# Shaping a Nanobody Interface with a Phage ABA Sandwich Protein

The target was a phage ABA sandwich domain-containing protein from the Bacillus cereus group.

Target sequence: MDTLSICNETVNHQVATEVLGWEFNSEEGCYYEVTCGAKSRVMEKHDWNPIENLNQSWKVIEHFKKKGFTYNLVEVTKELVEFLELEIIGLGDTLCRIYKETGEFFIFDSHESVANTPMQAICLTGIQVARGEVSHEHEDRNNE

Starting nanobody: EVQLVESGGGLVQAGGSLRLSCVASGITIRRDNMAWYRQPPGNERDWVATILNKVTFYADSVKGRFTVSRDNAKNTLYLQMNSLEPEDTATYYCWDDNRKIWGQGTLVTVSS

Folding the sequences together gives this model.
Amino acid sequence: MDTLSICNETVNHQVATEVLGWEFNSEEGCYYEVTCGAKSRVMEKHDWNPIENLNQSWKVIEHFKKKGFTYNLVEVTKELVEFLELEIIGLGDTLCRIYKETGEFFIFDSHESVANTPMQAICLTGIQVARGEVSHEHEDRNNE
Amino acid sequence: EVQLVESGGGLVQAGGSLRLSCVASGITIRRDNMAWYRQPPGNERDWVATILNKVTFYADSVKGRFTVSRDNAKNTLYLQMNSLEPEDTATYYCWDDNRKIWGQGTLVTVSS
Repeated sequence: MDTLSICNETVNHQVATEVLGWEFNSEEGCYYEVTCGAKSRVMEKHDWNPIENLNQSWKVIEHFKKKGFTYNLVEVTKELVEFLELEIIGLGDTLCRIYKETGEFFIFDSHESVANTPMQAICLTGIQVARGEVSHEHEDRNNE
Repeated sequence: EVQLVESGGGLVQAGGSLRLSCVASGITIRRDNMAWYRQPPGNERDWVATILNKVTFYADSVKGRFTVSRDNAKNTLYLQMNSLEPEDTATYYCWDDNRKIWGQGTLVTVSS
């Protein structure tokens, strides 16, 4: 049994469905999106691998930029570890932050991840943002 | 030297709870893509839950009942299992996807 890809496939699928809003047709093995009432084929599931493909993970960044979010993508250095009082473990990792002003001065709807690669950091942060947007339907404005 | 050791399994009544632990030695799991799998008697090993960084993922059959977490200070992965059902009976395995290593497993038996 090849268990190597199951964890990555789970992340990739959640990016497609939870972040980008794509629909999956299991009979065809393809992702689709609906734009202006038209359903169009995006790509086959086996070609979708944003956790290892930066061009594909960048769709997460583009998606949230259209929704008014901004991002940071930063290498974790010794100076950053010291400034943020982080543990030294993680030097050379990538920090991805996706955030949006709430309309209150200096208060942000902000999510971040530190991961081994930029693609992982982007994908994980995007999923956290998407899940946070659902949680806000209960008027849980944690910015205050 | 490098190993994952699961513990916390046992016999529990339906509706009960258990917390499984997976202690890593010889490696640090803080940044690893870690998962729980389970193998019901006479069946294939099935994916249960994954944690990568702070983000968690669950199989549909356990969503809402199981919670995966990790304690980096103790270098330990956890699986909190609530509302257990007889169908949850299995040997539970810890998997480190970055290093491609399995634990030895811990048996969970859920009685009616």

The site centered on two helical stretches of the target, Ile6 to Gln14 and Gln120 to Arg131, bordered by loops and strand residue Asp93. The nanobody's CDR2 lay across the helices, CDR1 reached target Glu87, Ile89 and Asp93, and CDR3 and framework residues met the target's N-terminal region.

All complexes were modeled, and every binding outcome was predicted from them rather than measured. Numbering ran sequentially along each chain, not by an antibody scheme. Each round edited the best nanobody so far, called the working design.

## 1. Positions 52 and 54

Changing Leu52 to Phe and Lys54 to Gln improved predicted binding. In CDR2, leucine had rested against target Leu124, and the larger ring also reached Gln120. Position 54 stayed at the margin of target Glu112 and Gln128. Broader packing was a plausible explanation, although the edits were not separated. Both entered the working design.

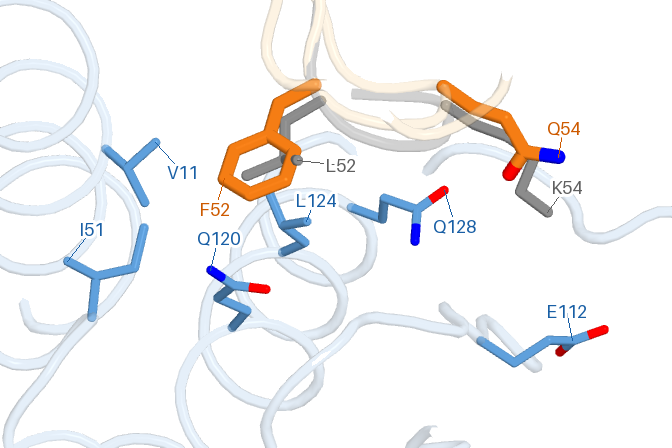
Leu52 to Phe and Lys54 to Gln near target Glu112, Gln120, Leu124 and Gln128, with old side chains gray, new ones orange and target residues blue. Here and below, any dashes link polar atoms that lie close in one sampled model; the text counts only contacts that most of the models share.

## 2. Positions 31, 97, 98 and 100

Arg31 to Ser in CDR1, with Asp97 to Leu, Asn98 to Arg and Lys100 to Gly in CDR3, was strongly disfavored by the calculation. Binder Asp97 had packed against target Leu4 and Cys7, and binder Lys100 against Leu4, while the other positions made only glancing contact. Disruption of this CDR3 packing may have contributed, but the variant could not be placed reliably and was dropped.

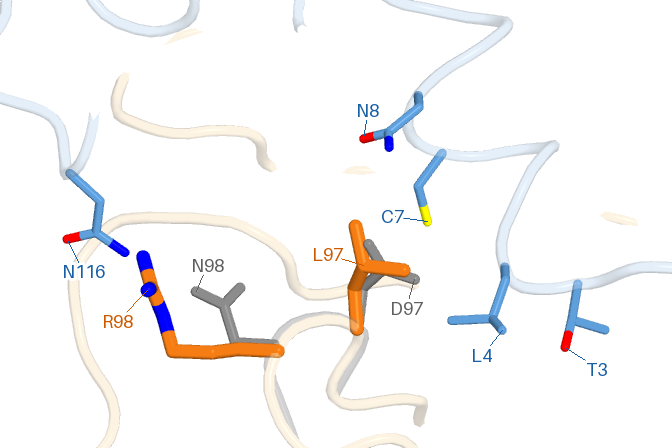
Asp97 to Leu and Asn98 to Arg, overlaid on the earlier pose near target Leu4, Cys7 and Asn116.

## 3. Positions 55 and 57

With Val55 to Gly and Phe57 to Tyr, predicted binding was greatly reduced. These CDR2 residues had covered both helices, the valine meeting target Leu124 and Gln128, and the phenylalanine Thr10, Val11, Gln14 and Ile127. No dependable complex emerged. Glycine removed a nonpolar side chain, and tyrosine's hydroxyl may have been hard to accommodate. Neither edit was kept.

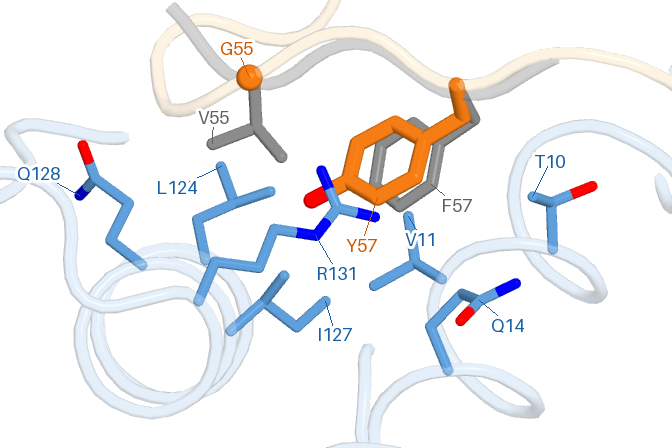
Phe57 to Tyr and Val55 to Gly, overlaid on the earlier pose near target Thr10, Gln14, Leu124 and Ile127.

## 4. Positions 31, 33, 53 and 98

The combination of Arg31 to Asn, Asn33 to Pro, Asn53 to Gly and Asn98 to Asp was favored by the calculation. Proline preserved the CDR1 contact with target Cys7, while positions 31 and 98 remained peripheral. Glycine gave up a hydrogen bond to the target's Val114 backbone and contact with Leu124. However, binder Tyr37 now met target Ile6, and binder Thr50 and Phe52 met target Cys7, suggesting that the loops had settled differently. All four edits were carried forward.

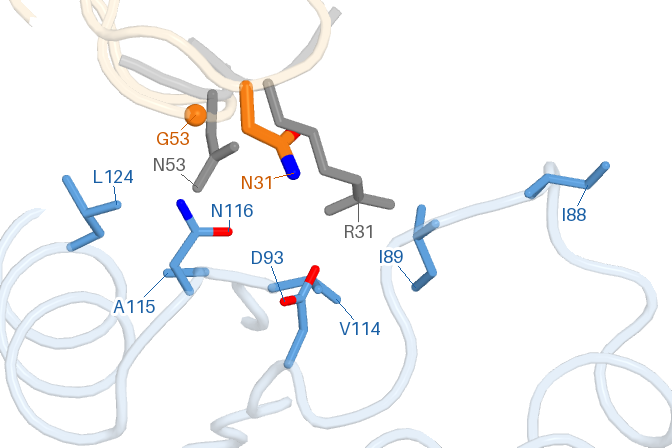
Arg31 to Asn and Asn53 to Gly near target Asp93, Val114 and Leu124.

## 5. Positions 52 and 100

Reverting Phe52 to Leu while changing Lys100 to Gly sharply reduced predicted binding. The ring had by now occupied a largely nonpolar patch of target Cys7, Val11, Ile51, Gln120 and Leu124, of which leucine retained only Leu124. Glycine lost lysine's faint contact with target Thr3 and Leu4. The vacated patch seemed the likelier cause, and the working design stood.

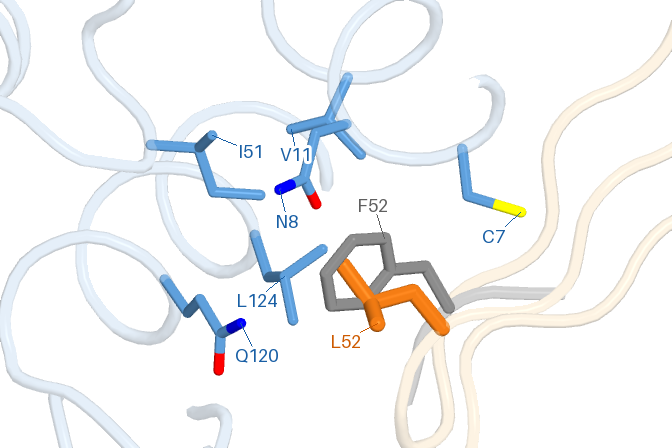
Phe52 to Leu near target Cys7, Val11, Ile51, Gln120 and Leu124.

## 6. Positions 52 and 56

Phe52 to Leu, paired with Thr56 to Met, was heavily disfavored by the calculation and set aside. The variant had no well-defined binding mode. Binder Thr56 had hydrogen-bonded to target Arg131 through its backbone, which methionine could in principle also do, so suspicion again fell on the missing ring.

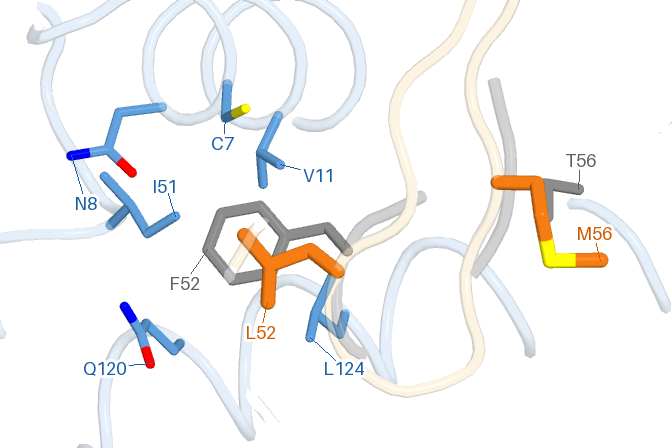
Phe52 to Leu and Thr56 to Met, shown with target Cys7, Val11, Ile51 and Leu124.

## 7. Positions 34 and 56

After Met34 to Leu and Thr56 to Ser, predicted binding was essentially unchanged. Position 34 in CDR1 still only grazed target Cys7, and serine kept the backbone bond to target Arg131. Binder Arg30 gained contact with target Ile88, and binder Asn31 a hydrogen bond to target Asp93, without evident benefit. The edits were not adopted.

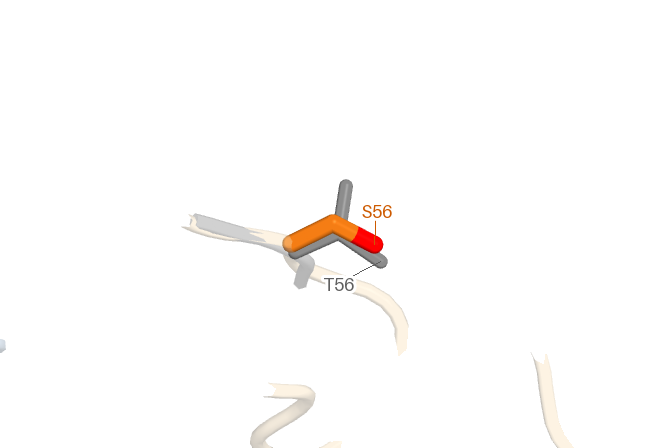
Thr56 to Ser, with no target residue close enough to be drawn.

## 8. Positions 54 and 55

Gln54 to Tyr and Val55 to Leu together reduced predicted binding severely. The glutamine had merely brushed target Glu112, whereas the valine had sat against target Leu124 and Gln128. The bulkier pair may have crowded CDR2 against the helix, though no reliable complex was available to show it. The working design was retained.

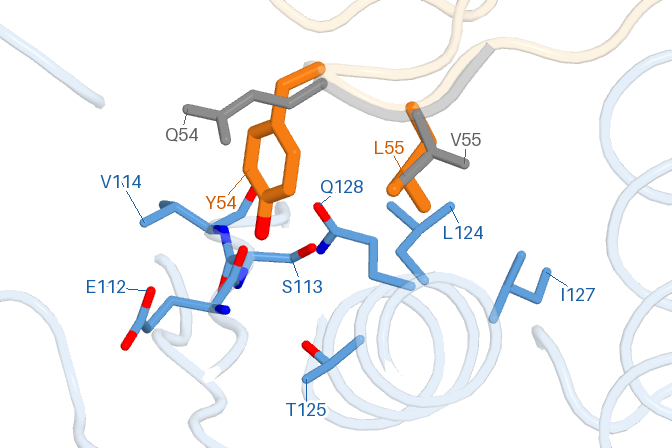
Gln54 to Tyr and Val55 to Leu, overlaid on the earlier pose near target Glu112, Leu124 and Gln128.

## 9. Positions 56 and 97

Thr56 to Pro with Asp97 to Lys was strongly disfavored by the calculation, and both were discarded. The variant's placement was uncertain. Proline restricts the backbone and could have disturbed the bond to target Arg131, while lysine put a longer, oppositely charged side chain where aspartate had met target Cys7.

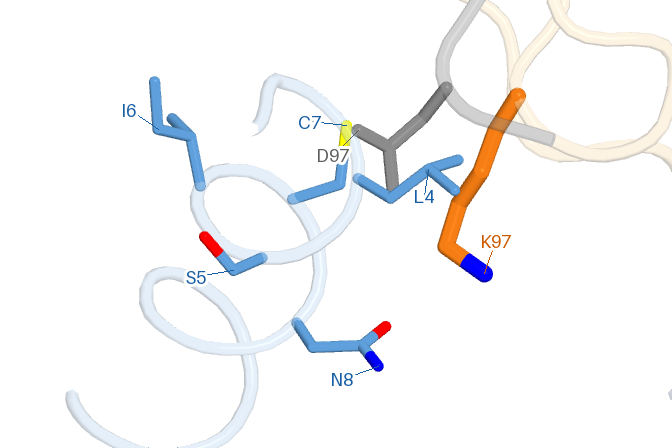
Asp97 to Lys near target Leu4, Ser5, Ile6, Cys7 and Asn8.

## 10. Positions 30, 32, 33 and 54

This round combined Arg30 to Ser, Asp32 to Asn, Pro33 to Val and Gln54 to Lys, and predicted binding was greatly reduced. Of the replaced residues, only proline had made firm contact, with target Cys7. Losing its rigidity may have reshaped CDR1, but without a credible complex the contacts explained little. None of the edits was kept.

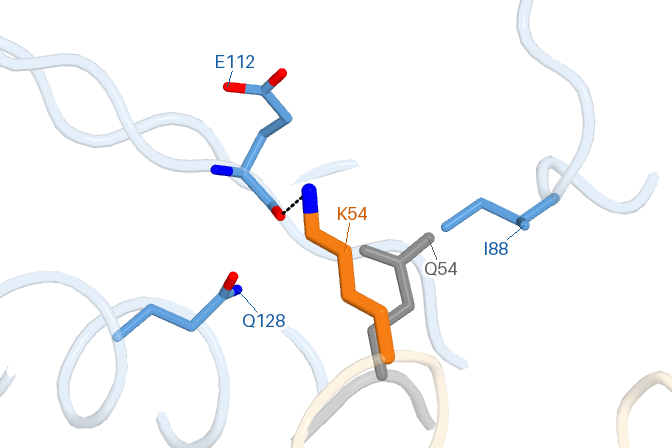
Gln54 to Lys near target Ile88, Glu112 and Gln128.

## 11. Positions 33 and 52

Changing Pro33 to Arg and Phe52 to Met was heavily disfavored by the calculation. Both original rings had touched target Cys7, and phenylalanine had covered the adjoining nonpolar patch. Flexible replacements, one of them charged, presumably fitted this surface less well. The variant found no convincing orientation and was dropped.

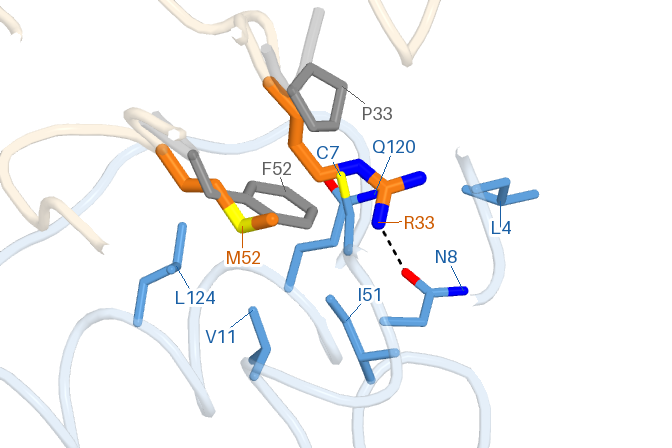
Phe52 to Met and Pro33 to Arg near target Cys7, Val11, Ile51 and Leu124.

## 12. Positions 57 and 100

With Phe57 to Thr and Lys100 to Arg, predicted binding was improved. Threonine gave up the ring's contacts with target Val11 and Ile127, but stayed against Thr10 and Gln14 and hydrogen-bonded to the latter, suggesting that a small polar residue suited this spot. Arginine, unlike the loosely placed lysine, bonded to the backbone of target Thr3 and Leu4.

Nearby, binder Thr50 gained contact with target Ile6 and a hydrogen bond to Thr10, and binder Val55 shifted from target Gln128 to Ile127. Both edits joined the working design, their separate contributions unresolved.

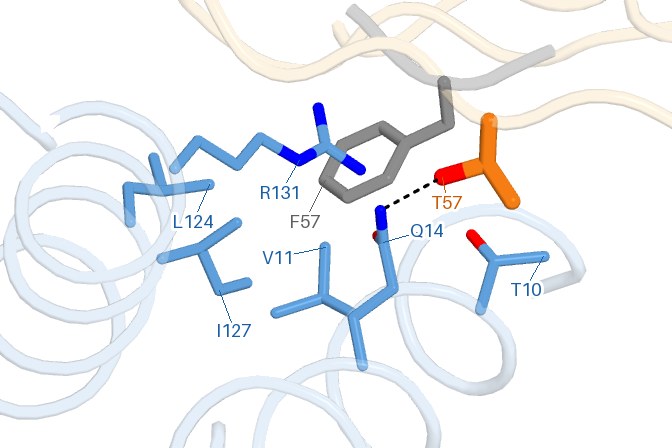
Phe57 to Thr near target Thr10, Val11, Gln14 and Ile127.

## 13. Positions 56 and 57

Thr56 to Ser and Thr57 to Tyr sharply reduced predicted binding and were not retained. Both threonines had hydrogen-bonded to target Gln14, the first through its backbone, and the variant could not be positioned with confidence. Because serine had been tolerated in round 7, tyrosine was the likelier liability, perhaps holding its hydroxyl too far out to fit.

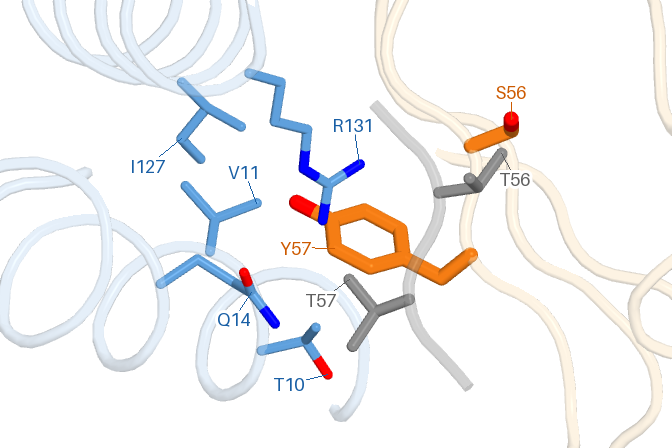
Thr57 to Tyr and Thr56 to Ser near target Thr10, Gln14 and Arg131.

## 14. Positions 52 and 100

Phe52 to Thr with Arg100 to Thr was disfavored by the calculation. Binder Thr52 still reached target Val11 and Leu124 but lost Cys7, Ile51 and Gln120, and binder Thr100 lost the bonds to the target's N-terminal backbone. Either loss could have contributed, and the working design stood.

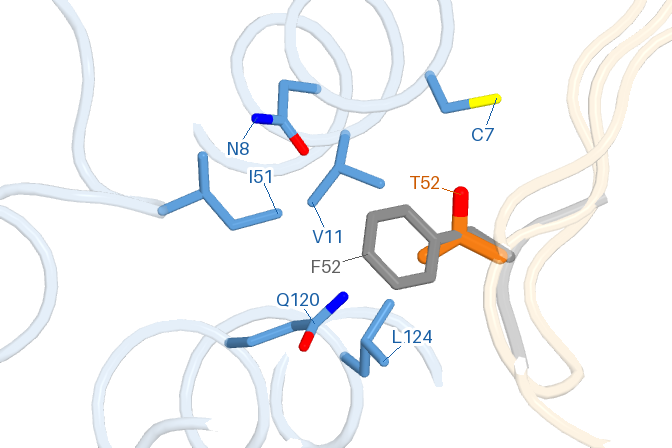
Phe52 to Thr near target Cys7, Val11, Ile51, Gln120 and Leu124.

## 15. Positions 98 and 100

Changing Asp98 to Gln and returning Arg100 to Lys improved predicted binding. The contacts did not explain this: position 98 still only skimmed target Asn116, and lysine traded arginine's hydrogen bonds for slight contact with target Leu4 and Ser5. Removing a negative charge might have helped against this acidic target. Both edits were kept.

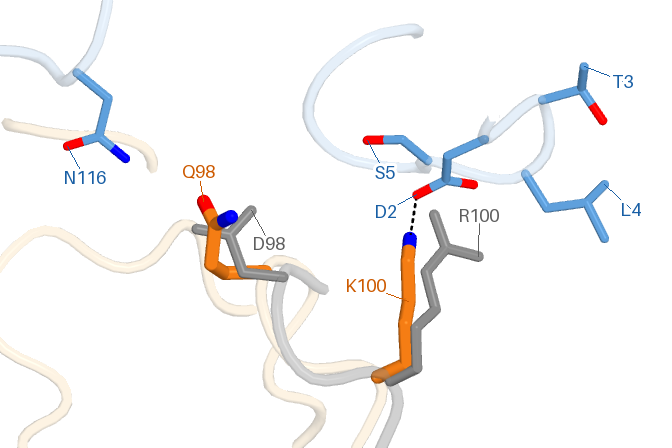
Arg100 to Lys and Asp98 to Gln near target Thr3, Leu4, Ser5 and Asn116.

## The resulting design and the target's preferences

Round 15 gave the best design overall, with predicted binding greatly improved over the start and a confidently modeled interface. It carried Arg31 to Asn, Asn33 to Pro, Leu52 to Phe, Asn53 to Gly, Lys54 to Gln, Phe57 to Thr and Asn98 to Gln.

Final nanobody: EVQLVESGGGLVQAGGSLRLSCVASGITIRNDPMAWYRQPPGNERDWVATIFGQVTTYADSVKGRFTVSRDNAKNTLYLQMNSLEPEDTATYYCWDDQRKIWGQGTLVTVSS

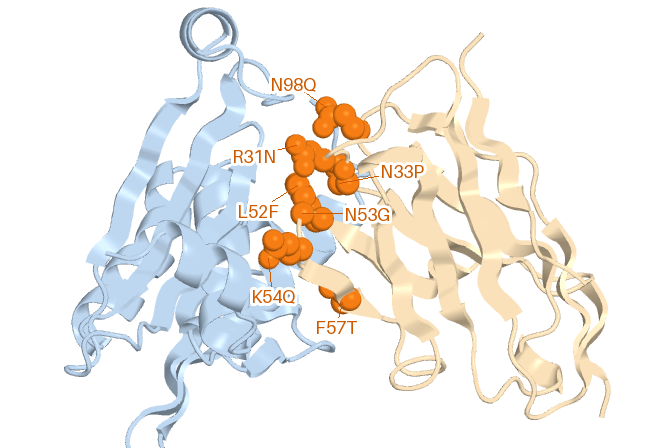
The final complex, with the target pale blue, the binder pale orange and side chains that differ from the start as orange spheres.

Because edits always came in groups, preferences at single positions remained inferences. The predictions favored an interface carried by CDR2: an aromatic Phe52 on the patch around target Val11, Ile51 and Leu124, a compact nonpolar Val55 against target Leu124 and Ile127, a backbone at 56 able to bond to target Arg131, and a small polar Thr57 bonded to target Gln14. Around this core, binder Pro33, Trp47 and Thr50 covered target Ile6, Cys7 and Thr10, binder Arg30 met target Ile88, and binder Asp97 hydrogen-bonded to target Ser5 and the Ile6 and Cys7 backbone. Neutral Gln98 with Lys100 was the preferred pairing at the edge.

The predictions disfavored variants that removed the ring at binder position 52, replaced Pro33 or Asp97, shrank or enlarged Val55, stripped the positive side chain from 100, or placed proline at 56 or tyrosine at 57.